# Substitutions in a minibinder against amidophosphoribosyltransferase

The binder covers a mostly helical surface of a Streptosporangiales amidophosphoribosyltransferase, where nonpolar side chains lie among threonines and arginines, bordered by loops.

Target sequence: MPGATDPWDVARRRVAQQAHYLRNALEPAPGVCYVCRGPAGAEWTRCYTCDQHLRAAQALAADAVVPISYAVKGRQHAHALAAYKAKFPAREIQTNLLNLLLLFLTDHHGCVAKVARVQQWTHAAVVPSTRGRTGEHPLRTLIGTQLRFPWAQLTANAEIPPESRAFHYDRFFVTTNDLGGAQVLLLDDTWTTGARVQSASYALKRAGAARVAAIVLGRHVNPGYDGWKPILELIKNEPYRQETCAVHV

Starting minibinder, 91 residues: MKVKKAILKKNGKEYELKLLKSKEEELPIFVNKVYDLEFDGKKIIVETISPGATFAAADYDDNGLKALTFYDPDKYDPKDDSIPSITIYFE

Predicted starting complex, target first:
């Protein structure tokens, strides 16, 4: 290519260099939860935990949940997700996660919007930290200046124990005025049970949002739990592919 | 957003850069913030969406975005003062 270097082509090569330790979240299928892409019984569309959350939140649950990659405990993606939010994170780790998220949004925000029935994104949001972290949320630091949407603000309810992993109707409060009809791109770094994401969706929709679609950088995997074995076998030799996603359309 | 100052940090020293112009370019879901700067008669362009070339780290305070720091992501030795960075501070 005479005369030009496309920085987006460079970024795609950098994400391709990460592909050996990333694994696309599977599309919904028998044995794979339609919400979180974790293990489910073959006759069920949702795992037990997601079913409980959807029964509690009903229409106020997230309209779509899209993990970018599985994050297997003890392996590199899970390590990166812990390390990027440390007090002094390595810039290489931040850059790798930023490129992954930017390219996922570039190529797949339309896929997410279609399955969530979003007509247009109106706001971005992050799931607030409940661990007493000072300063701005690490995802706002990472991508907050690049998204063109206004941010919906949520704060954590201090009366709920920060270690609680349960869904709560009042876990978060929305402090942004006038979310009537909002179609929200909700970001979080790691999904374990999903209680925090679904609590954030609940709060946003109670405040007037019409649609909430959640994108998470990593779906946590405990490889010591036997229920994960079928999924781990399916993905162990499938490096991350940028051209597809868990809801690709 | 008004730029307060732009600082080049190089070899342990700080130099003030001249802001020539700034703009925002809208993309389908992103906004690219572009700053044309000058140092010692030479033009320098930094931008927030250049994923293969430059990383823009954001710092926030109680009033919102305080600063953007631009650096070469291929050079990740934080103990090497010879690696330059540019910080845009906002009012």
């Amino acid at each position: 290519m005479p005369g030009a270097t496309d920085p987006w082509d460079v970024a795609r090569r950098r994400v391709a260099q990460q592909a050996h330790y990333l694994r696309n979240a599977l599309e919904p299928a028998p044995g794979v939860c339609y919400v979180c892409r974790g293990p489910a019984g073959a006759e069920w569309t949702r795992c037990y935990t997601c079913d409980q959350h959807l029964r509690a939140a009903q229409a106020l649950a997230a309209d779509a949940v899209v993990p970018i990659s599985y994050a297997v405990k003890g392996r590199q993606h899970a390590h990166a997700l812990a390390a990027y939010k440390a007090k002094f994170p390595a810039r290489e780790i931040q850059t790798n996660l930023l490129n992954l998220l930017l390219l996922f949004l570039t190529d797949h925000h339309g896929c997410v919007a279609k399955v969530a029935r979003v007509q247009q994104w109106t706001h971005a949001a992050v799931v607030p930290s409940t661990r007493g972290r000072t300063g701005e949320h690490p995802l706002r630091t990472l991508i907050g200046t690049q998204l063109r949407f206004p941010w919906a603000q949520l704060t954590a309810n201090a009366e709920i124990p920060p270690e609680s992993r349960a869904f709560h109707y009042d876990r978060f409060f929305v402090t942004t005025n006038d979310l009537g009809g909002a179609q929200v791109l909700l970001l979080d770094d790691t999904w374990t049970t999903g209680a925090r994401v679904q609590s954030a969706s609940y709060a946003l929709k109670r405040a007037g949002a019409a649609r909430v679609a959640a994108i998470v950088l990593g779906r946590h995997v405990n490889p010591g739990y036997d229920g994960w074995k079928p999924i781990l076998e399916l993905i162990k030799n499938e490096p991350y592919r940028q051209e597809t996603c868990a809801v690709h359309v | 957003m008004k730029v307060k100052k732009a600082i080049l940090k190089k070899n342990g020293k700080e130099y003030e850069l001249k802001l020539l112009k700034s703009k925002e370019e809208e993309l389908p879901i992103f906004v690219n913030k572009v700053y044309d700067l000058e140092f010692d008669g030479k033009k320098i362009i930094v931008e927030t969406i250049s994923p293969g070339a430059t990383f823009a780290a954001a710092d926030y305070d109680d009033n919102g975005l305080k600063a953007l720091t631009f650096y070469d992501p291929d050079k990740y030795d934080p103990k090497d003062d010879s690696i330059p960075s540019i910080t845009i501070y906002f009012e």

All structures and effects on binding here are computed, from a prediction model's assessment of the interface, rather than measured. Each variant is built on and compared with the incumbent, the best design so far. Target residues are labelled as such; all others are the binder's.

## 1. V31W

V31W underperforms the starting design in silico by a wide margin. The strand residue V31 forms a backbone hydrogen bond with target Q146 and rests against target R148. With tryptophan, the binder cannot be placed reliably, perhaps because the indole is too bulky for this close backbone pairing.

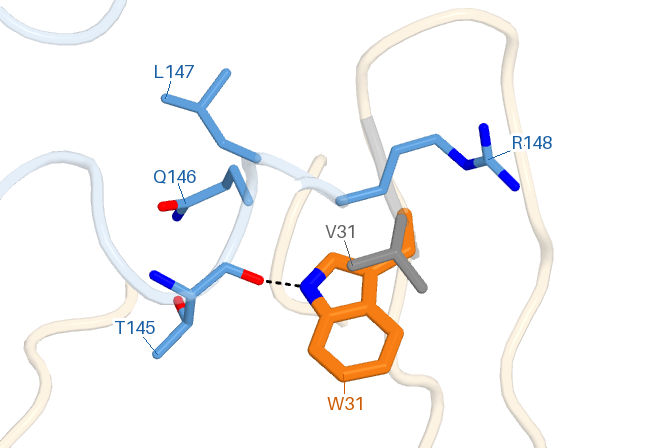
V31W beside target Q146 and R148, with the old side chain gray, the new one orange and target residues blue. Throughout, dashed lines are the polar contacts of just the one model drawn; the text follows the consensus of the predictions, so the two can differ.

## 2. P28E, F30Q, P73L

Together, P28E, F30Q and P73L rank far worse. In the incumbent's loops, the P28 backbone hydrogen-bonds to target R148, F30 lies among target L102, L105, T106, Q146 and L147, and P73 meets target T95. The variant yields no trustworthy complex. Polar glutamine plausibly suits the leucine patch poorly, but the substitutions cannot be separated.

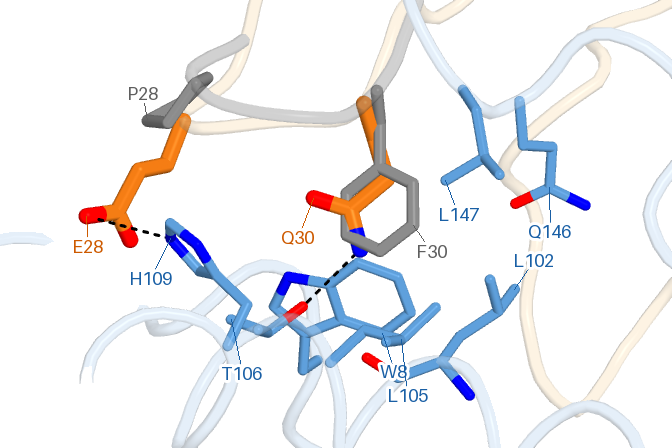
F30Q and P28E with target L102, L105, T106 and H109.

## 3. A57L

Predicted binding is stronger with A57L, which becomes the incumbent. Alanine at this strand position only grazes target R91, whereas leucine settles against target T141. The longer nonpolar side chain probably fills space that a methyl group leaves open.

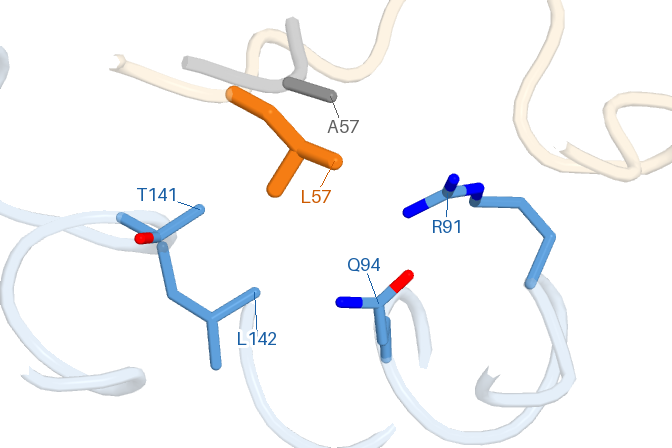
A57L among target R91, Q94, T141 and L142.

## 4. A56P

A56P is inferior by the score. Both residues merely brush the target around T141 and Q146, but L57 loses its contact with target T141, and P51 with target A11. Proline lacks an amide hydrogen and restricts the backbone, so it may distort this strand and displace its neighbours.

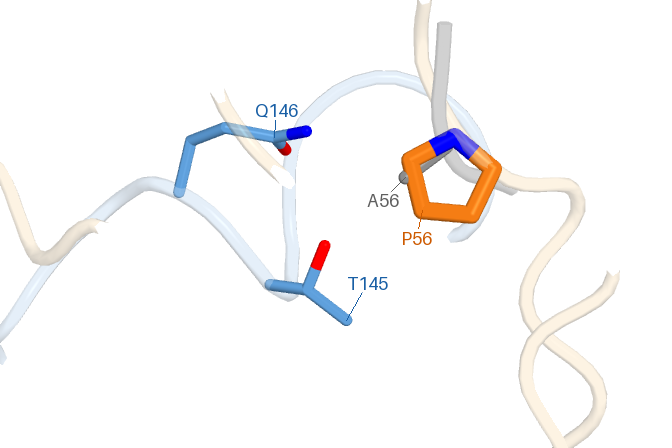
A56P near target T145 and Q146.

## 5. F30H

F30H ranks worse than the incumbent. Histidine keeps target L105, T106 and Q146 and reaches target W8, but gives up target L102 and L147, while I29 slips off target L105. New contacts from V31 and K33 do not compensate. The smaller, more polar ring seems to cover the leucines less well.

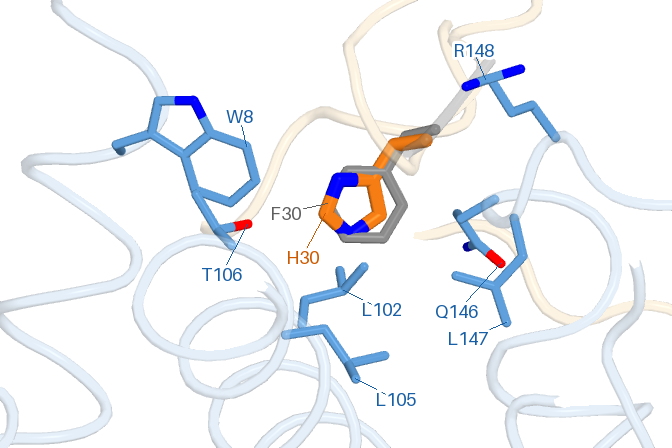
F30H with target W8, L102, L105, T106 and L147.

## 6. F30W, A58V, Y60R

Combining F30W, A58V and Y60R makes predicted binding much weaker. W30 retains the leucine contacts and hydrogen-bonds to target T106. On the strand, V58 loses the backbone hydrogen bond that alanine makes with target T141. Y60 lies against target E136 and R140; arginine forms a salt bridge with the former but brings positive charge near the latter. The lost bond and the repulsion are both plausible costs, though neither is isolated.

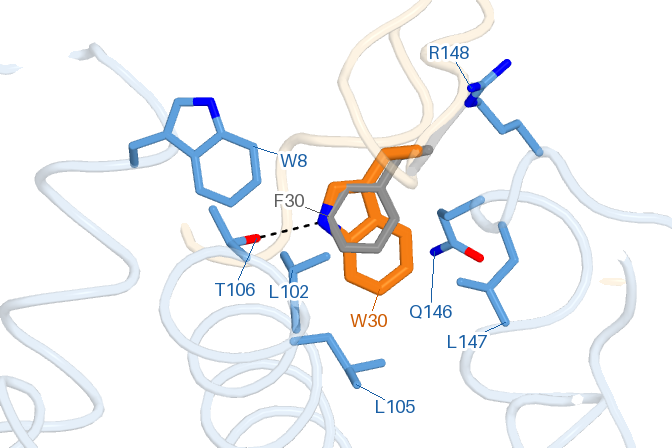
F30W with target L102, L105, T106 and L147.

## 7. F55E

The F55E variant underperforms in silico. From its strand, F55 touches target R91, Q94, T95, L98 and L142. Glutamate keeps T95 and L98 and hydrogen-bonds to the threonine, which probably does not repay the cost of putting a charge beside leucines.

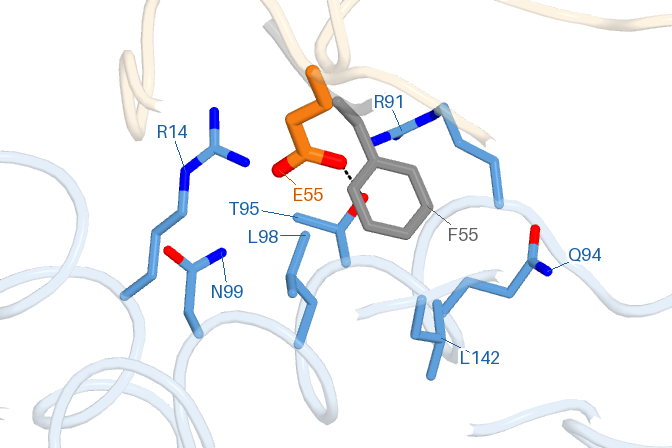
F55E among target R91, Q94, T95, L98 and L142.

## 8. I29L, Y60H, Y71Q

I29L with Y60H and Y71Q is markedly inferior by the score. L29 preserves isoleucine's contacts with target L105, H109 and F149 and its backbone bond to target R148. H60 hydrogen-bonds to target E136 but leaves target R140, and Q71 replaces ring packing against target R91 with a hydrogen bond. F30 also loses target T106. Trading aromatic surface for polar bonds may hurt, but the size of the drop is hard to explain from these contacts.

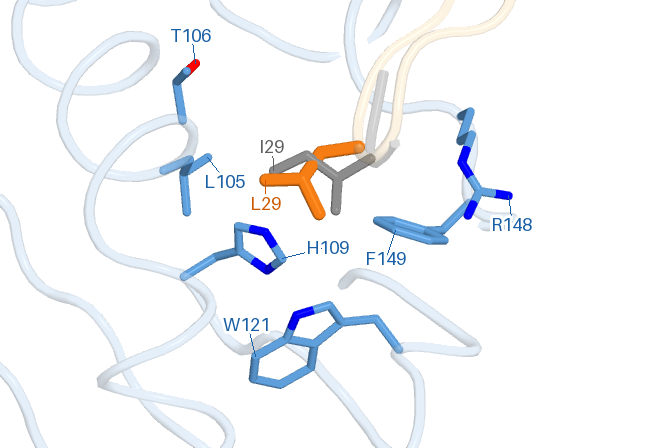
I29L with target L105, H109, R148 and F149.

## 9. I49L

I49L outperforms the incumbent in silico and replaces it. Either isomer at this loop position touches target W8 and Q146. The gains appear elsewhere, with A53 meeting target P7 and K33 meeting target T145, so moving the side-chain branch may let the binder seat more closely.

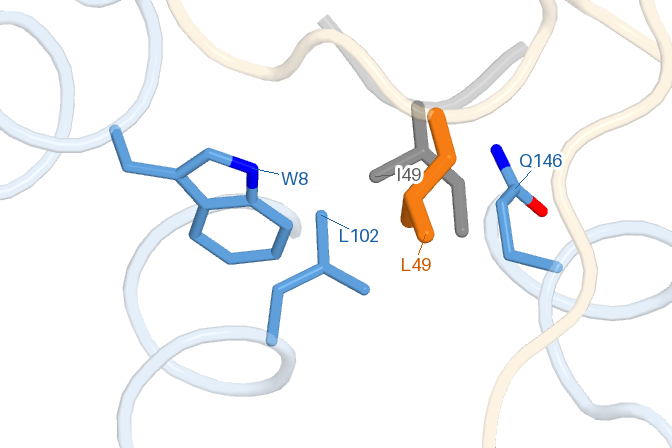
I49L beside target W8, L102 and Q146.

## 10. Y60F

Y60F ranks about level with the incumbent and is not retained. Phenylalanine keeps target E136 and R140 and adds target G144. The tyrosine hydroxyl appears dispensable.

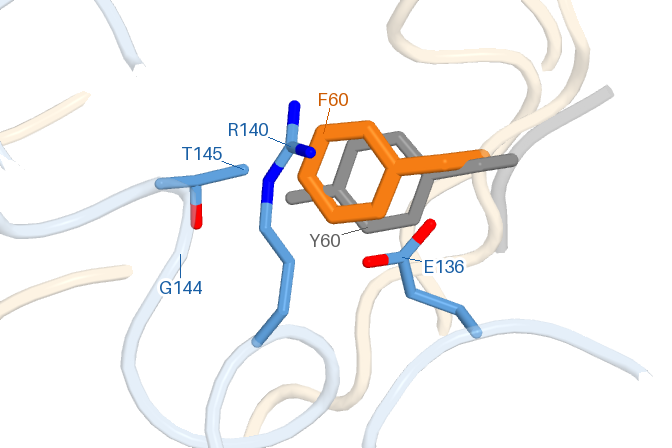
Y60F with target E136, R140 and G144.

## 11. P51L, Y60F, Y71M

Predicted binding weakens with P51L, Y60F and Y71M together. L51 keeps target P7 and W8 but exchanges target A11 for L102. In the same loop, G52 loses its backbone bond to target P7, and A53 loses contact too. F60 again adds target G144, and M71 reaches target R91, where tyrosine now has no consistent contact. Since Y60F alone is neutral, suspicion falls on the other two substitutions.

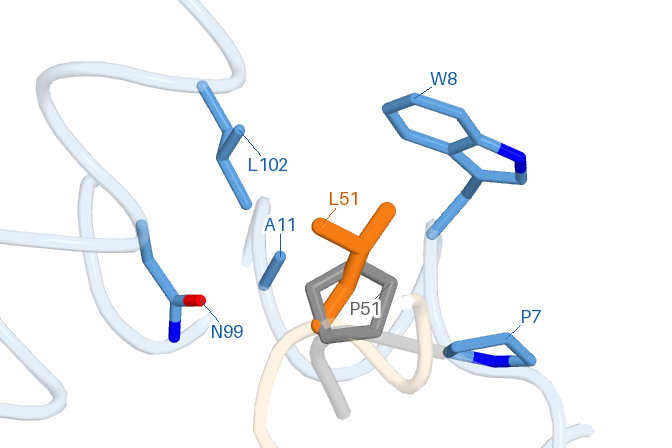
P51L among target P7, W8, A11 and L102.

## 12. S50M

By the score, S50M is inferior. Methionine presses against target P7, which serine only skims, and several other contacts appear. However, A53 leaves target P7 and F55 leaves target T95. The larger side chain may shift the loop, although the contacts give no clear cause.

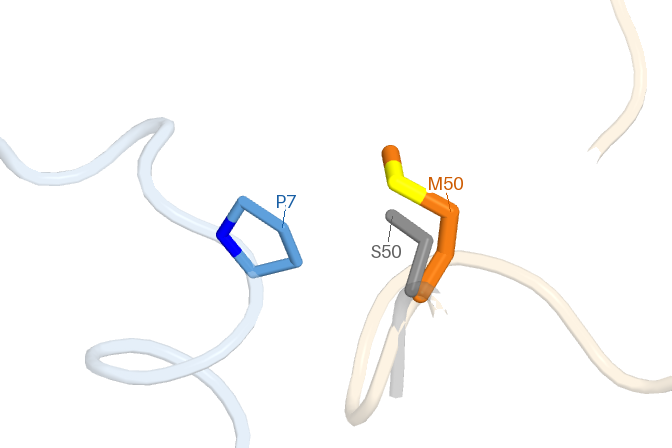
S50M next to target P7.

## 13. F55L, Y60F, L68I

F55L, Y60F and L68I jointly rank better, and all three enter the incumbent. L55 keeps only target T95, dropping target Q94, L98 and L142. F60 trades target E136 for G144 and W151 while staying on R140, and I68, like leucine, touches target T145. L57 gains target L142, A58 gains target T141 and T48 gains target T145, which K33 and L65 leave. The strand bearing L55 to F60 may fit the target helix better, but no single substitution can take the credit.

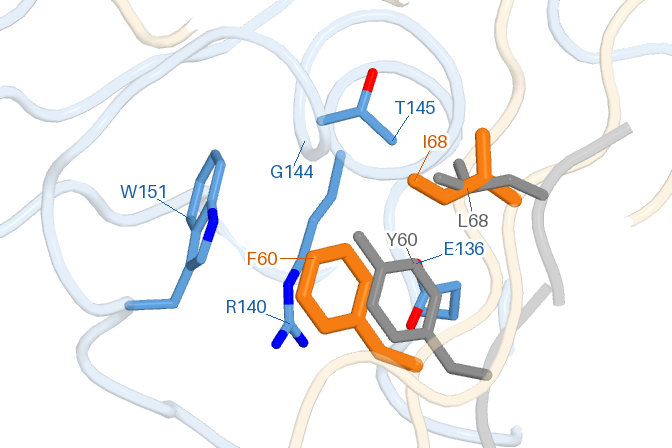
Y60F and L68I with target R140, G144, T145 and W151.

## 14. K33V, A53S, K75R

K33V, A53S and K75R leave predicted binding essentially unchanged, so the incumbent stays. V33 loses lysine's faint contact with target T145, S53 loosens from target P7, and R75 is as marginal to target R91 as lysine is. The G52 backbone bond switches from target P7 to target R14. These positions look peripheral, though opposing effects could cancel.

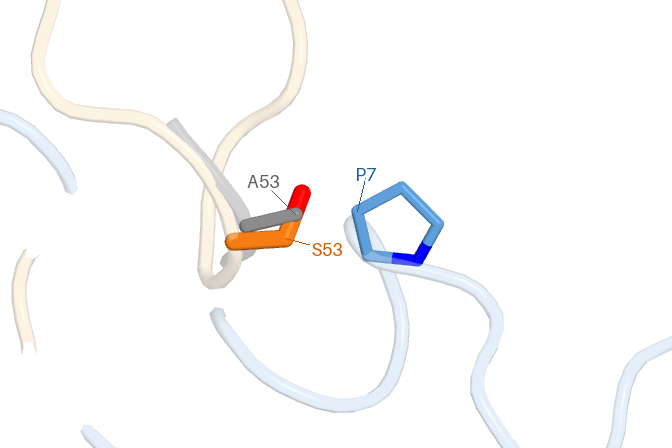
A53S near target P7.

## 15. P51L

On its own, P51L underperforms in silico. Leucine keeps proline's contacts with target W8, A11 and L102 and adds target P7, yet S50, G52 and A53 all disengage from that residue. The similar loss in variant 11 suggests that proline's rigid ring holds the loop in a shape that suits this helix.

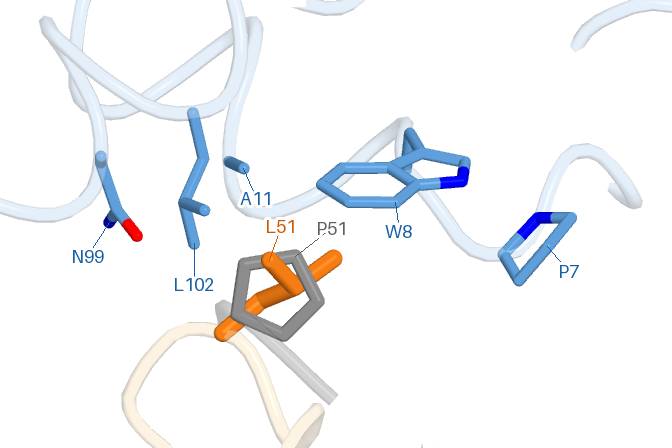
P51L with target P7, W8, A11 and L102.

## 16. A53K

A53K ranks about the same as the incumbent and is not adopted. Lysine stays against target P7 and adds a hydrogen bond to the backbone of target T5. That bond is probably exposed to competing water and worth little.

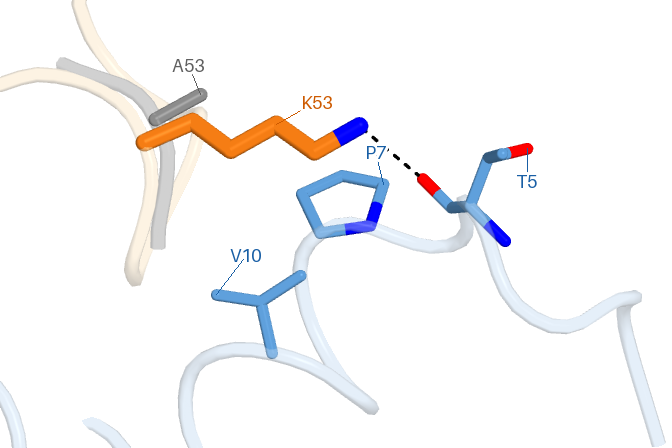
A53K with target T5, P7 and V10.

## The final design

The best design is variant 13, carrying I49L, F55L, A57L, Y60F and L68I. It ranks far better than the start, and its interface is predicted with confidence.

Final sequence: MKVKKAILKKNGKEYELKLLKSKEEELPIFVNKVYDLEFDGKKIIVETLSPGATLALADFDDNGLKAITFYDPDKYDPKDDSIPSITIYFE

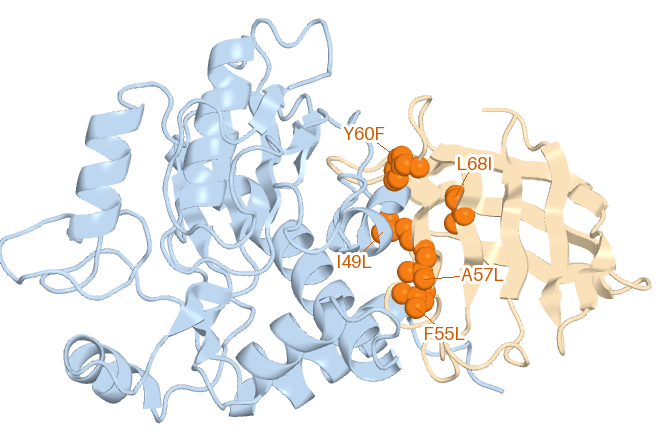
The final complex, with the target pale blue, the binder pale orange and side chains that differ from the start as orange spheres.

## What the predictions favor

The target's Q146 and R148 pair with the binder backbone at V31 and I29. Here the predictions favor compact valine over tryptophan at 31, and phenylalanine over histidine at 30, facing target L102, L105 and L147.

Along the target helix from R140 to T145, they favor leucine at 57 and an aromatic ring at 60, with or without a hydroxyl. Alanines at 56 and 58 supply backbone hydrogen bonds and are best kept. Position 55, facing target T95, accepts nonpolar phenylalanine or leucine better than glutamate.

Against target P7, W8 and A11, the preferred loop has leucine at 49, small serine at 50 and proline at 51, while 53 tolerates variety. The predictions argue against proline at 56, methionine at 50, leucine at 51, and exchanging nonpolar coverage for an extra hydrogen bond or charge.